# Nanobody mutations at the interface with an acyl carrier protein

The target is an acyl carrier protein from unclassified Candidatus Omnitrophota.

Target sequence: MAVEQKVKEVLKKVLDIKESEIVPGAKLDESLGIDSTEMVEISVAIKKELGIPLKDNELKKSHSFNEIVAIIASKKPTGSSSHGLGCGCGH

Starting nanobody, numbered sequentially like the target: DVQLVESGGGVVQPGGSLRLSCVASGYPVSYLNNGWYRQAPGKEREKVAHIYLYGGTRYADSAKGRFTISRDESKNTVYLQMNSLRPEDTAAYYCRAFRHDRSGVYWGQGTLVTVSS

In silico complex, binder last:
């Protein structure tokens, strides 16, 4: 998915790691050995690359890759388009 | 199951060097992400260095330029070479391993490093 793939690319770029190092269900600090400073770098890079509103403490090193993707997905509409407001649905 | 045993800690004067060893057993070190962590009295445990499967390394800002993590597959051992030691480096140092195939985290017992004049 576009969000998932973009997050993978950010991690690979910021940490200079291969995609095989990413374990989707494992906490980032445990699986990638990142600290709070590195998590801030990742959060900034995600905010920049995806153009989404992220607060400083929303993404934590104790999150897994899957949890980060879920948090980011809650910030962007599915499919990178609006929720169909142009059709006049009120749901 | 992975077992980790640290050694090489001790008392050293400021500016000195120590090499910590972490001998892994039960699993090849070449298939582990390994890291060194430390915990000073009254402080939280913090990352010092990490080595990935492919051999890449990352360091905490406090360790850059002074500490080097490395791996010796023939001895199934991970090392932390610590140079230019400072009193602020005084802590218990812990080896940590992560197994990708089980998402398992393993810790050693720790080895004490004291830097004092």
């Amino acid at each position: 998915m576009a969000v998932e793939q973009k997050v993978k690319e950010v991690l690979k770029k910021v940490l200079d790691i291969k995609e095989s190092e990413i374990v989707p269900g494992a906490k980032l600090d445990e699986s990638l050995g990142i600290d709070s400073t590195e998590m801030v770098e990742i959060s900034v890079a995600i905010k920049k690359e995806l153009g989404i509103p992220l607060k400083d403490n929303e993404l934590k090193k104790s999150h897994s890759f899957n949890e980060i993707v879920a948090i980011i997905a809650s910030k962007k509409p599915t499919g990178s388009s609006s929720h169909g407001l142009g059709c006049g649905c009120g749901h | 199951d992975v077992q980790l045993v640290e050694s090489g800690g001790g008392v050293v004067q400021p500016g000195g060097s120590l090499r910590l060893s972490c001998v892994a057993s039960g699993y090849p070190v070449s298939y582990l992400n390994n890291g060194w962590y430390r915990q000073a009295p009254g402080k939280e445990r913090e990352k010092v260095a990490h080595i990935y499967l492919y051999g890449g390394t990352r360091y905490a800002d406090s360790a850059k330029g002074r500490f080097t993590i490395s791996r010796d597959e023939s001895k199934n051992t991970v090392y932390l070479q610590m140079n230019s030691l400072r009193p602020e480096d005084t802590a218990a140092y812990y080896c940590r391993a992560f197994r990708h195939d089980r998402s398992g985290v393993y810790w050693g017992q720790g080895t004490l490093v004291t830097v004092s004049s």

All structures and changes in binding come from computation rather than measurement.

## CDR2 and CDR3 against the target's backbone

Following Y52I in the binder's CDR2, predicted binding is greatly reduced. Y52 lies against target I17, E21 and L32 and hydrogen bonds to the L32 backbone, whereas the variant cannot be placed reliably. Isoleucine is hydrophobic but lacks tyrosine's reach and hydroxyl, which probably explains the loss. The starting sequence remains the working design.

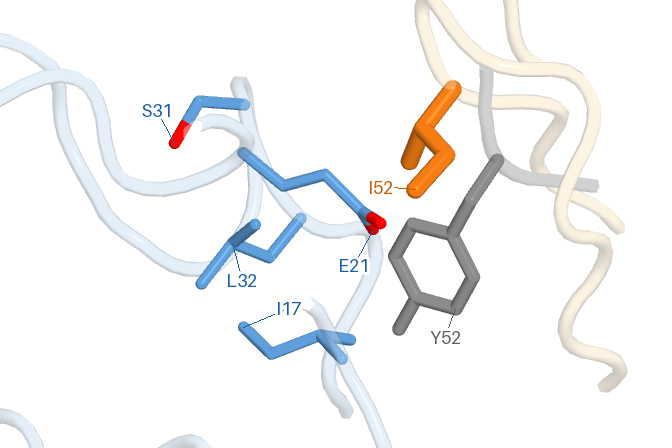
Y52I near target I17, E21, S31 and L32, with the old side chain gray, the new one orange and target residues blue. In every panel, a dashed line is a polar contact in that particular model; the text follows the consensus of the predictions, so the two can differ.

The R58Y+R96K variant is assessed next, and its predicted binding is far weaker than that of the working design. In CDR2, R58 forms a salt bridge with target E38 and hydrogen bonds to the L15 backbone. In CDR3, R96 bonds to the backbone of target D29 and E30. Tyrosine removes a charge, and lysine lacks arginine's broad hydrogen-bonding group. Either could matter, as the variant has no dependable binding mode.

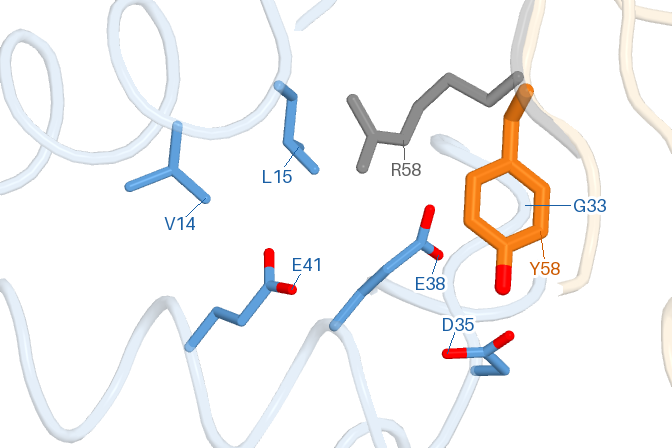
R58Y, overlaid on the earlier design's pose, near target L15, E38 and E41.

If L53I+V105L is applied, binding is expected to go up. In CDR2, I53 keeps the hydrogen bond from its backbone to target E21, though not leucine's packing there. In CDR3, L105 rests against target E30 as valine does. These contacts do not explain the gain, and neither mutation is tested alone. Both enter the working design.

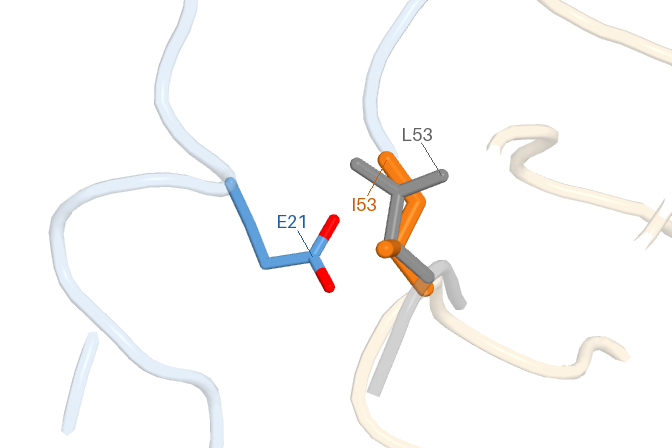
L53I beside target E21.

## CDR1 and CDR3 around target S31 and V23

According to the prediction, the N33Y variant binds far worse than the working design. The small CDR1 asparagine hydrogen bonds to the backbone of target S31. With tyrosine, no trustworthy complex emerges, perhaps because the ring is too large for this space.

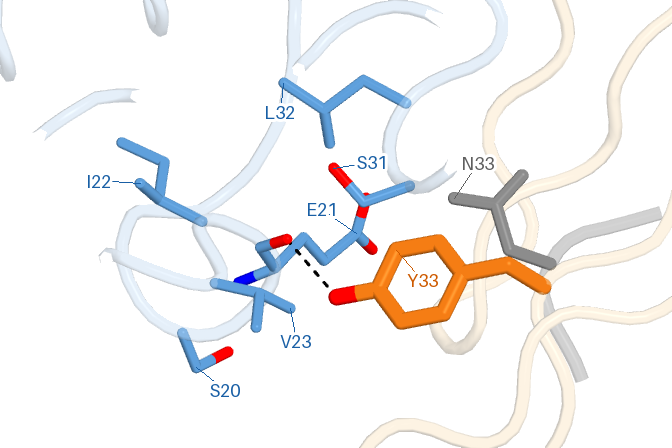
N33Y near target E21, V23, S31 and L32.

Following H100P in CDR3, predicted binding is essentially unaltered. Histidine contacts target E21 and V23, while proline only grazes V23. The histidine contacts therefore seem dispensable, or their loss is offset by a stiffer loop. The working design keeps H100.

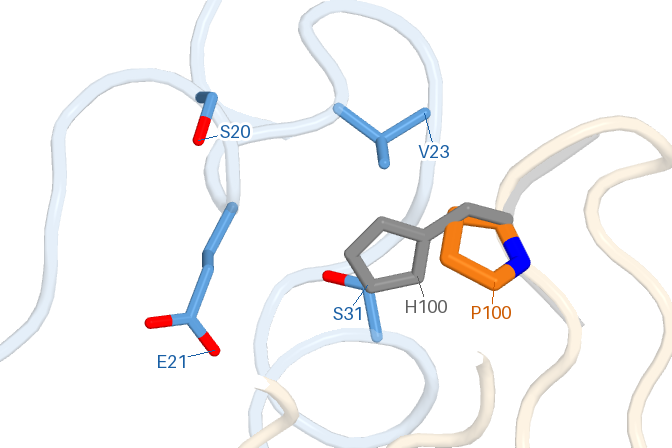
H100P near target E21 and V23.

For the N33I+G56A variant, computed binding is stronger than that of the working design. I33 gives up the hydrogen bond to target S31 and only brushes E21, S31 and L32. In CDR2, A56 meets target D16, where glycine has no steady partner.

Other contacts shift too. Binder F98 gains target V23, while binder H50 loses L32, Y52 loses E21, and Y54 loses a hydrogen bond from its backbone to E21. The added methyl at 56 may help, but its contribution cannot be separated from that of I33. Both mutations are carried forward.

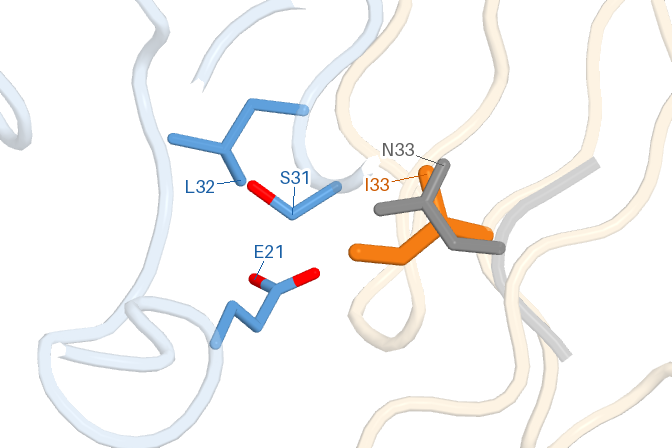
N33I near target E21, S31 and L32.

If F98W is introduced in CDR3, binding is expected to stay about level. Both rings lie against target E30 and S31, and tryptophan trades contact with V23 for A26. The site apparently accommodates a larger aromatic without rewarding it, and F98 stays.

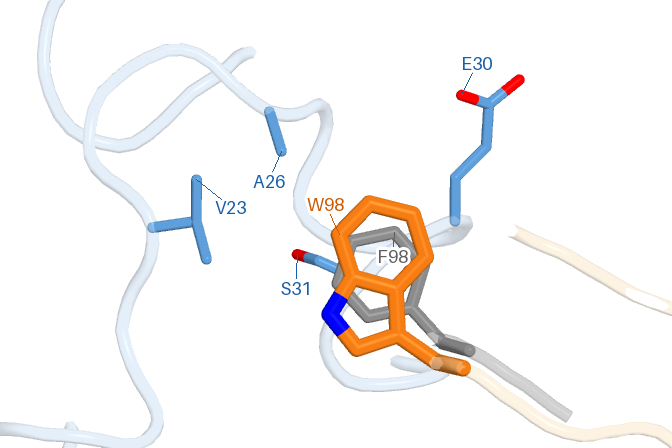
F98W among target V23, A26, E30 and S31.

## The loops facing target E21 and E30

The prediction has I53Y+S103F binding much worse than the working design. In the current model, I53 both lies against target E21 and bonds to it through its backbone, while S103 in CDR3 skims target V23 and A26. The variant's position on the target is uncertain. Either new ring might crowd the interface.

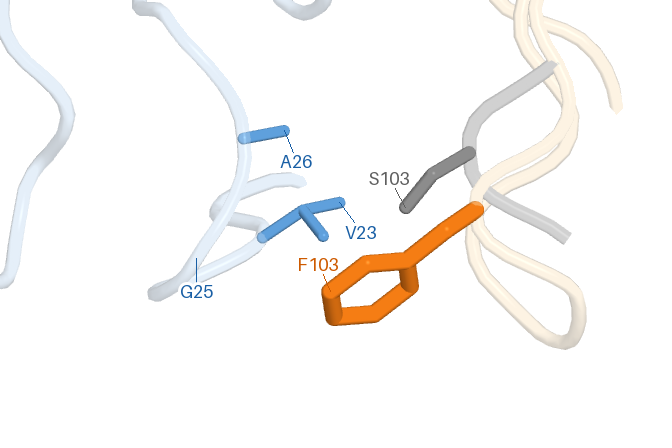
S103F near target V23, G25 and A26.

Following R96F, modelled binding is sharply reduced, and no reliable complex is obtained. Phenylalanine cannot replace arginine's hydrogen bonds to the backbone of target D29 and E30, and it removes a positive charge beside these acidic residues. Together with the earlier lysine-containing pair, this single mutation suggests a need for arginine's donor group.

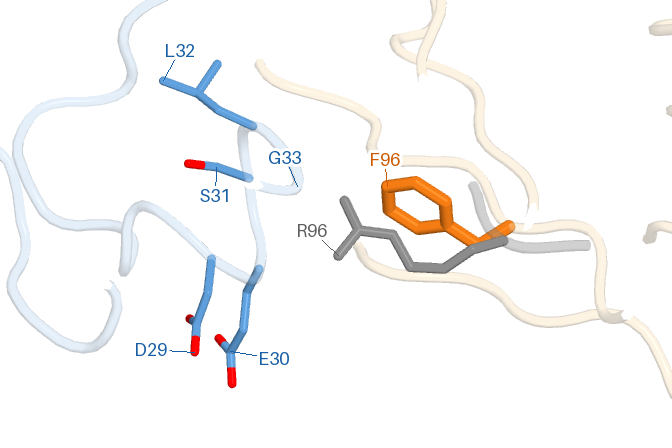
R96F near target D29, E30 and S31.

With the CDR2 variant I53P+Y54P, predicted binding is far weaker than that of the working design. P53 still contacts target E21 but loses the hydrogen bond, consistent with proline's lack of a backbone NH. Y54 covers target K18 and E21 and hydrogen bonds to S20, whereas P54 makes only glancing contact with D16 and E21. Binder I33 gains packing with target L32, and R96 gains a bond to the S31 backbone, but these evidently do not compensate.

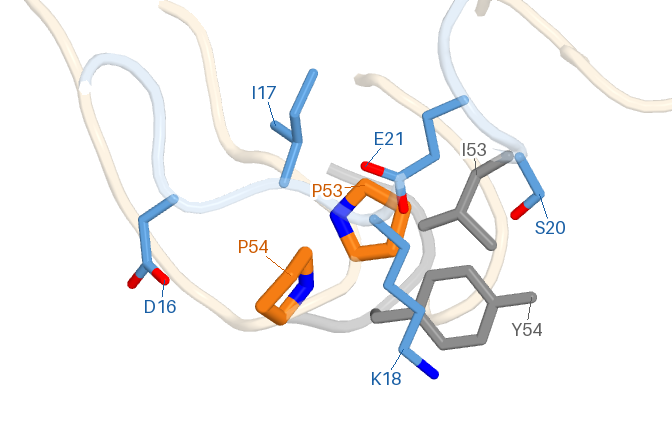
I53P+Y54P near target D16, K18, S20 and E21.

If F98L is made, binding is expected to fall steeply. F98 spans target V23, E30 and S31, and the leucine variant has no well-defined placement. Since tryptophan is tolerated, the position appears to need a broad aromatic face, which leucine cannot supply.

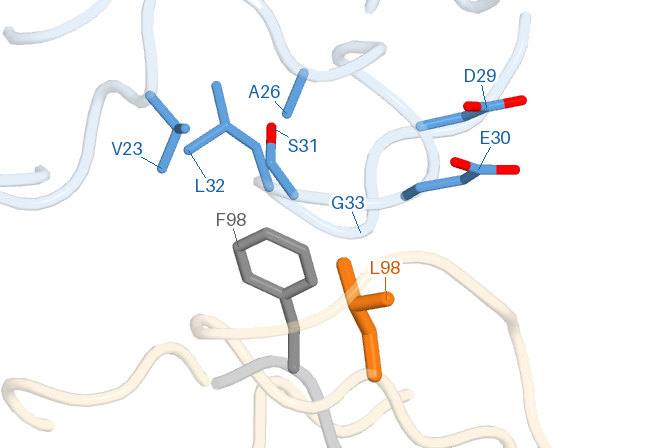
F98L near target V23, E30 and S31.

According to the prediction, H50E+A56I binds far worse than the working design. In CDR2, H50 sits against target G33 and A56 against target D16, but the variant's contacts cannot be assigned with confidence. Glutamate brings negative charge toward an already acidic surface, and isoleucine may overfill the space beside D16. Either could be responsible, and neither is kept.

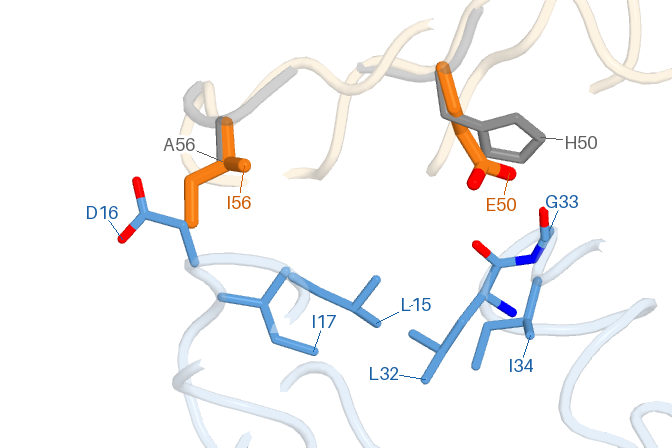
H50E+A56I, overlaid on the earlier design's pose, near target D16, L32 and G33.

## The rim of the interface

Following H100P, now in a design containing N33I+G56A, predicted binding is enhanced. Here histidine contacts only target V23, which proline touches lightly, so the contacts do not account for the gain. Proline may steady CDR3 in both backgrounds, with a net benefit only once histidine has no E21 contact to lose. P100 joins the working design.

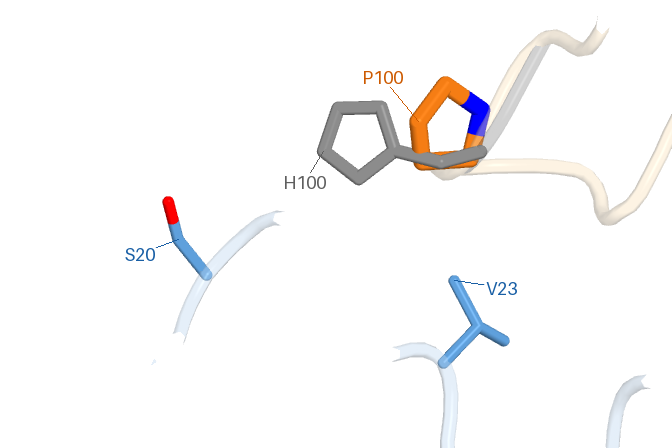
H100P near target S20 and V23.

The CDR1 variant N34M has computed binding on par with that of the working design. Neither asparagine nor methionine holds a steady contact with the target, which probably explains the indifference. N34 is retained.

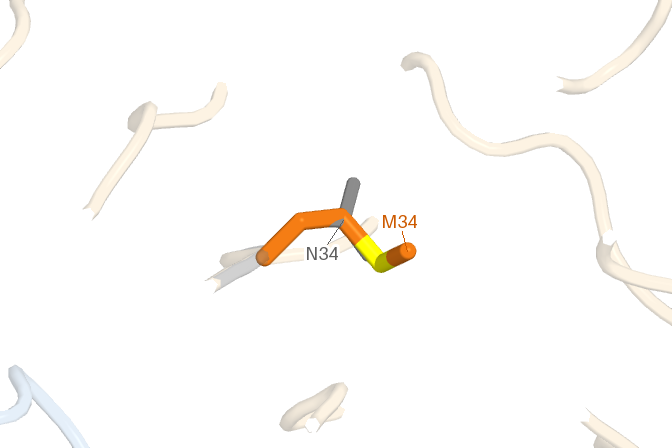
N34M, with no target residue close enough to be drawn.

If Y31S+S103A is applied, binding is expected to stay roughly flat. Binder position 31, in CDR1, has no lasting target contact as either tyrosine or serine. A103 keeps serine's faint contact with target V23 but not with A26. Both positions look peripheral, and the working design is unchanged.

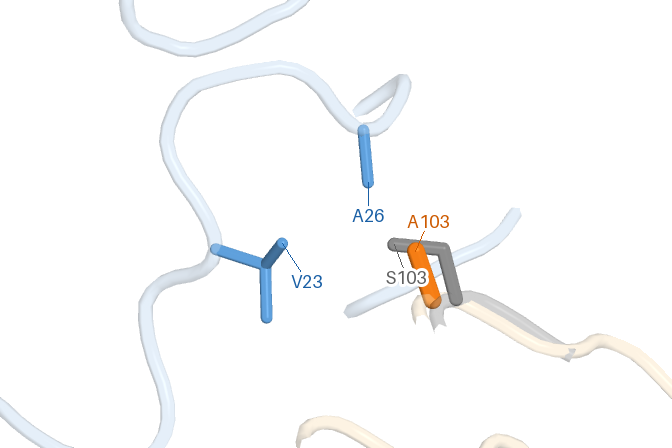
S103A near target V23 and A26.

## CDR2 beside target L15 and L32

The prediction has Y52L+R58L binding far worse than the working design. L52 contacts target I17, E21 and L32 but loses the hydrogen bond to the L32 backbone. L58 contacts target L15 and L32 but gives up arginine's current salt bridges to E38 and E41 and its bond to the V14 backbone.

Elsewhere, binder I33 gains contact with target S31, and H50 and framework K47 gain interactions with G33. K47 loses packing with target D35, I53 with E21, and Y54 with K18. Hydrophobic contact seems a poor substitute for the lost polar bonds, although the two mutations cannot be judged separately.

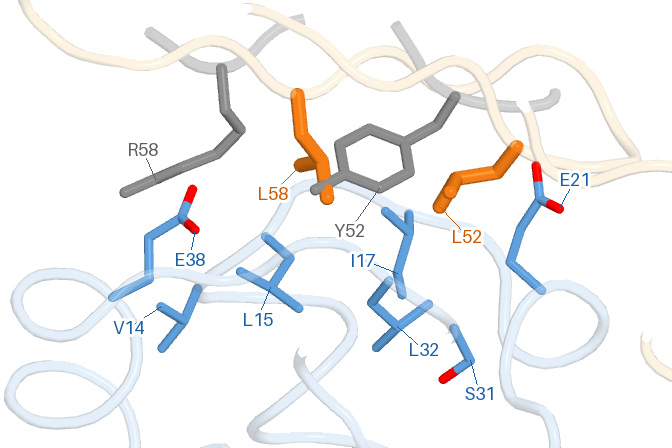
Y52L+R58L near target L15, I17, L32 and E38.

## What the target wants from a binder

The best design overall carries N33I+L53I+G56A+H100P+V105L. It is predicted to bind far better than the starting nanobody, with moderate confidence in the modelled interface.

Final sequence: DVQLVESGGGVVQPGGSLRLSCVASGYPVSYLINGWYRQAPGKEREKVAHIYIYGATRYADSAKGRFTISRDESKNTVYLQMNSLRPEDTAAYYCRAFRPDRSGLYWGQGTLVTVSS

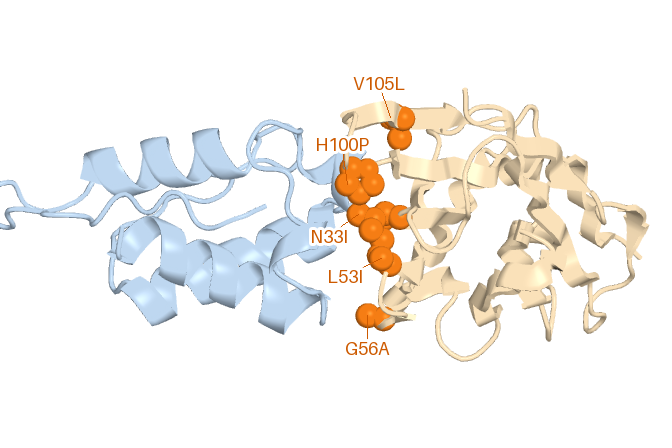
The final complex, with the target pale blue, the binder pale orange and side chains that differ from the start as orange spheres.

The predictions favor positively charged hydrogen-bond donors facing this target's acidic residues and exposed backbone. Binder R96 bonds to the backbone of target D29 and E30, and R58 pairs with E38 and E41. K47, which is never mutated, also pairs with E38 and bonds to the G33 backbone.

They also favor aromatic binder residues: tyrosine at 52 against target I17 and L32, and phenylalanine or tryptophan at 98 over E30 and S31. Y54 along target K18 and E21, H50 against G33, and a free backbone NH at 53 look worth keeping, although that evidence comes from paired mutations.

The predicted gains come from modest changes around these anchors: isoleucine at 33 and 53, alanine at 56 and leucine at 105, all introduced in pairs, and proline at 100, which depends on its background. The predictions disfavor aliphatic replacements at 52 or 98, loss of either arginine and tyrosine at 33. Less certainly, they argue against prolines at 53 and 54, glutamate at 50 and added bulk at 53, 56 or 103.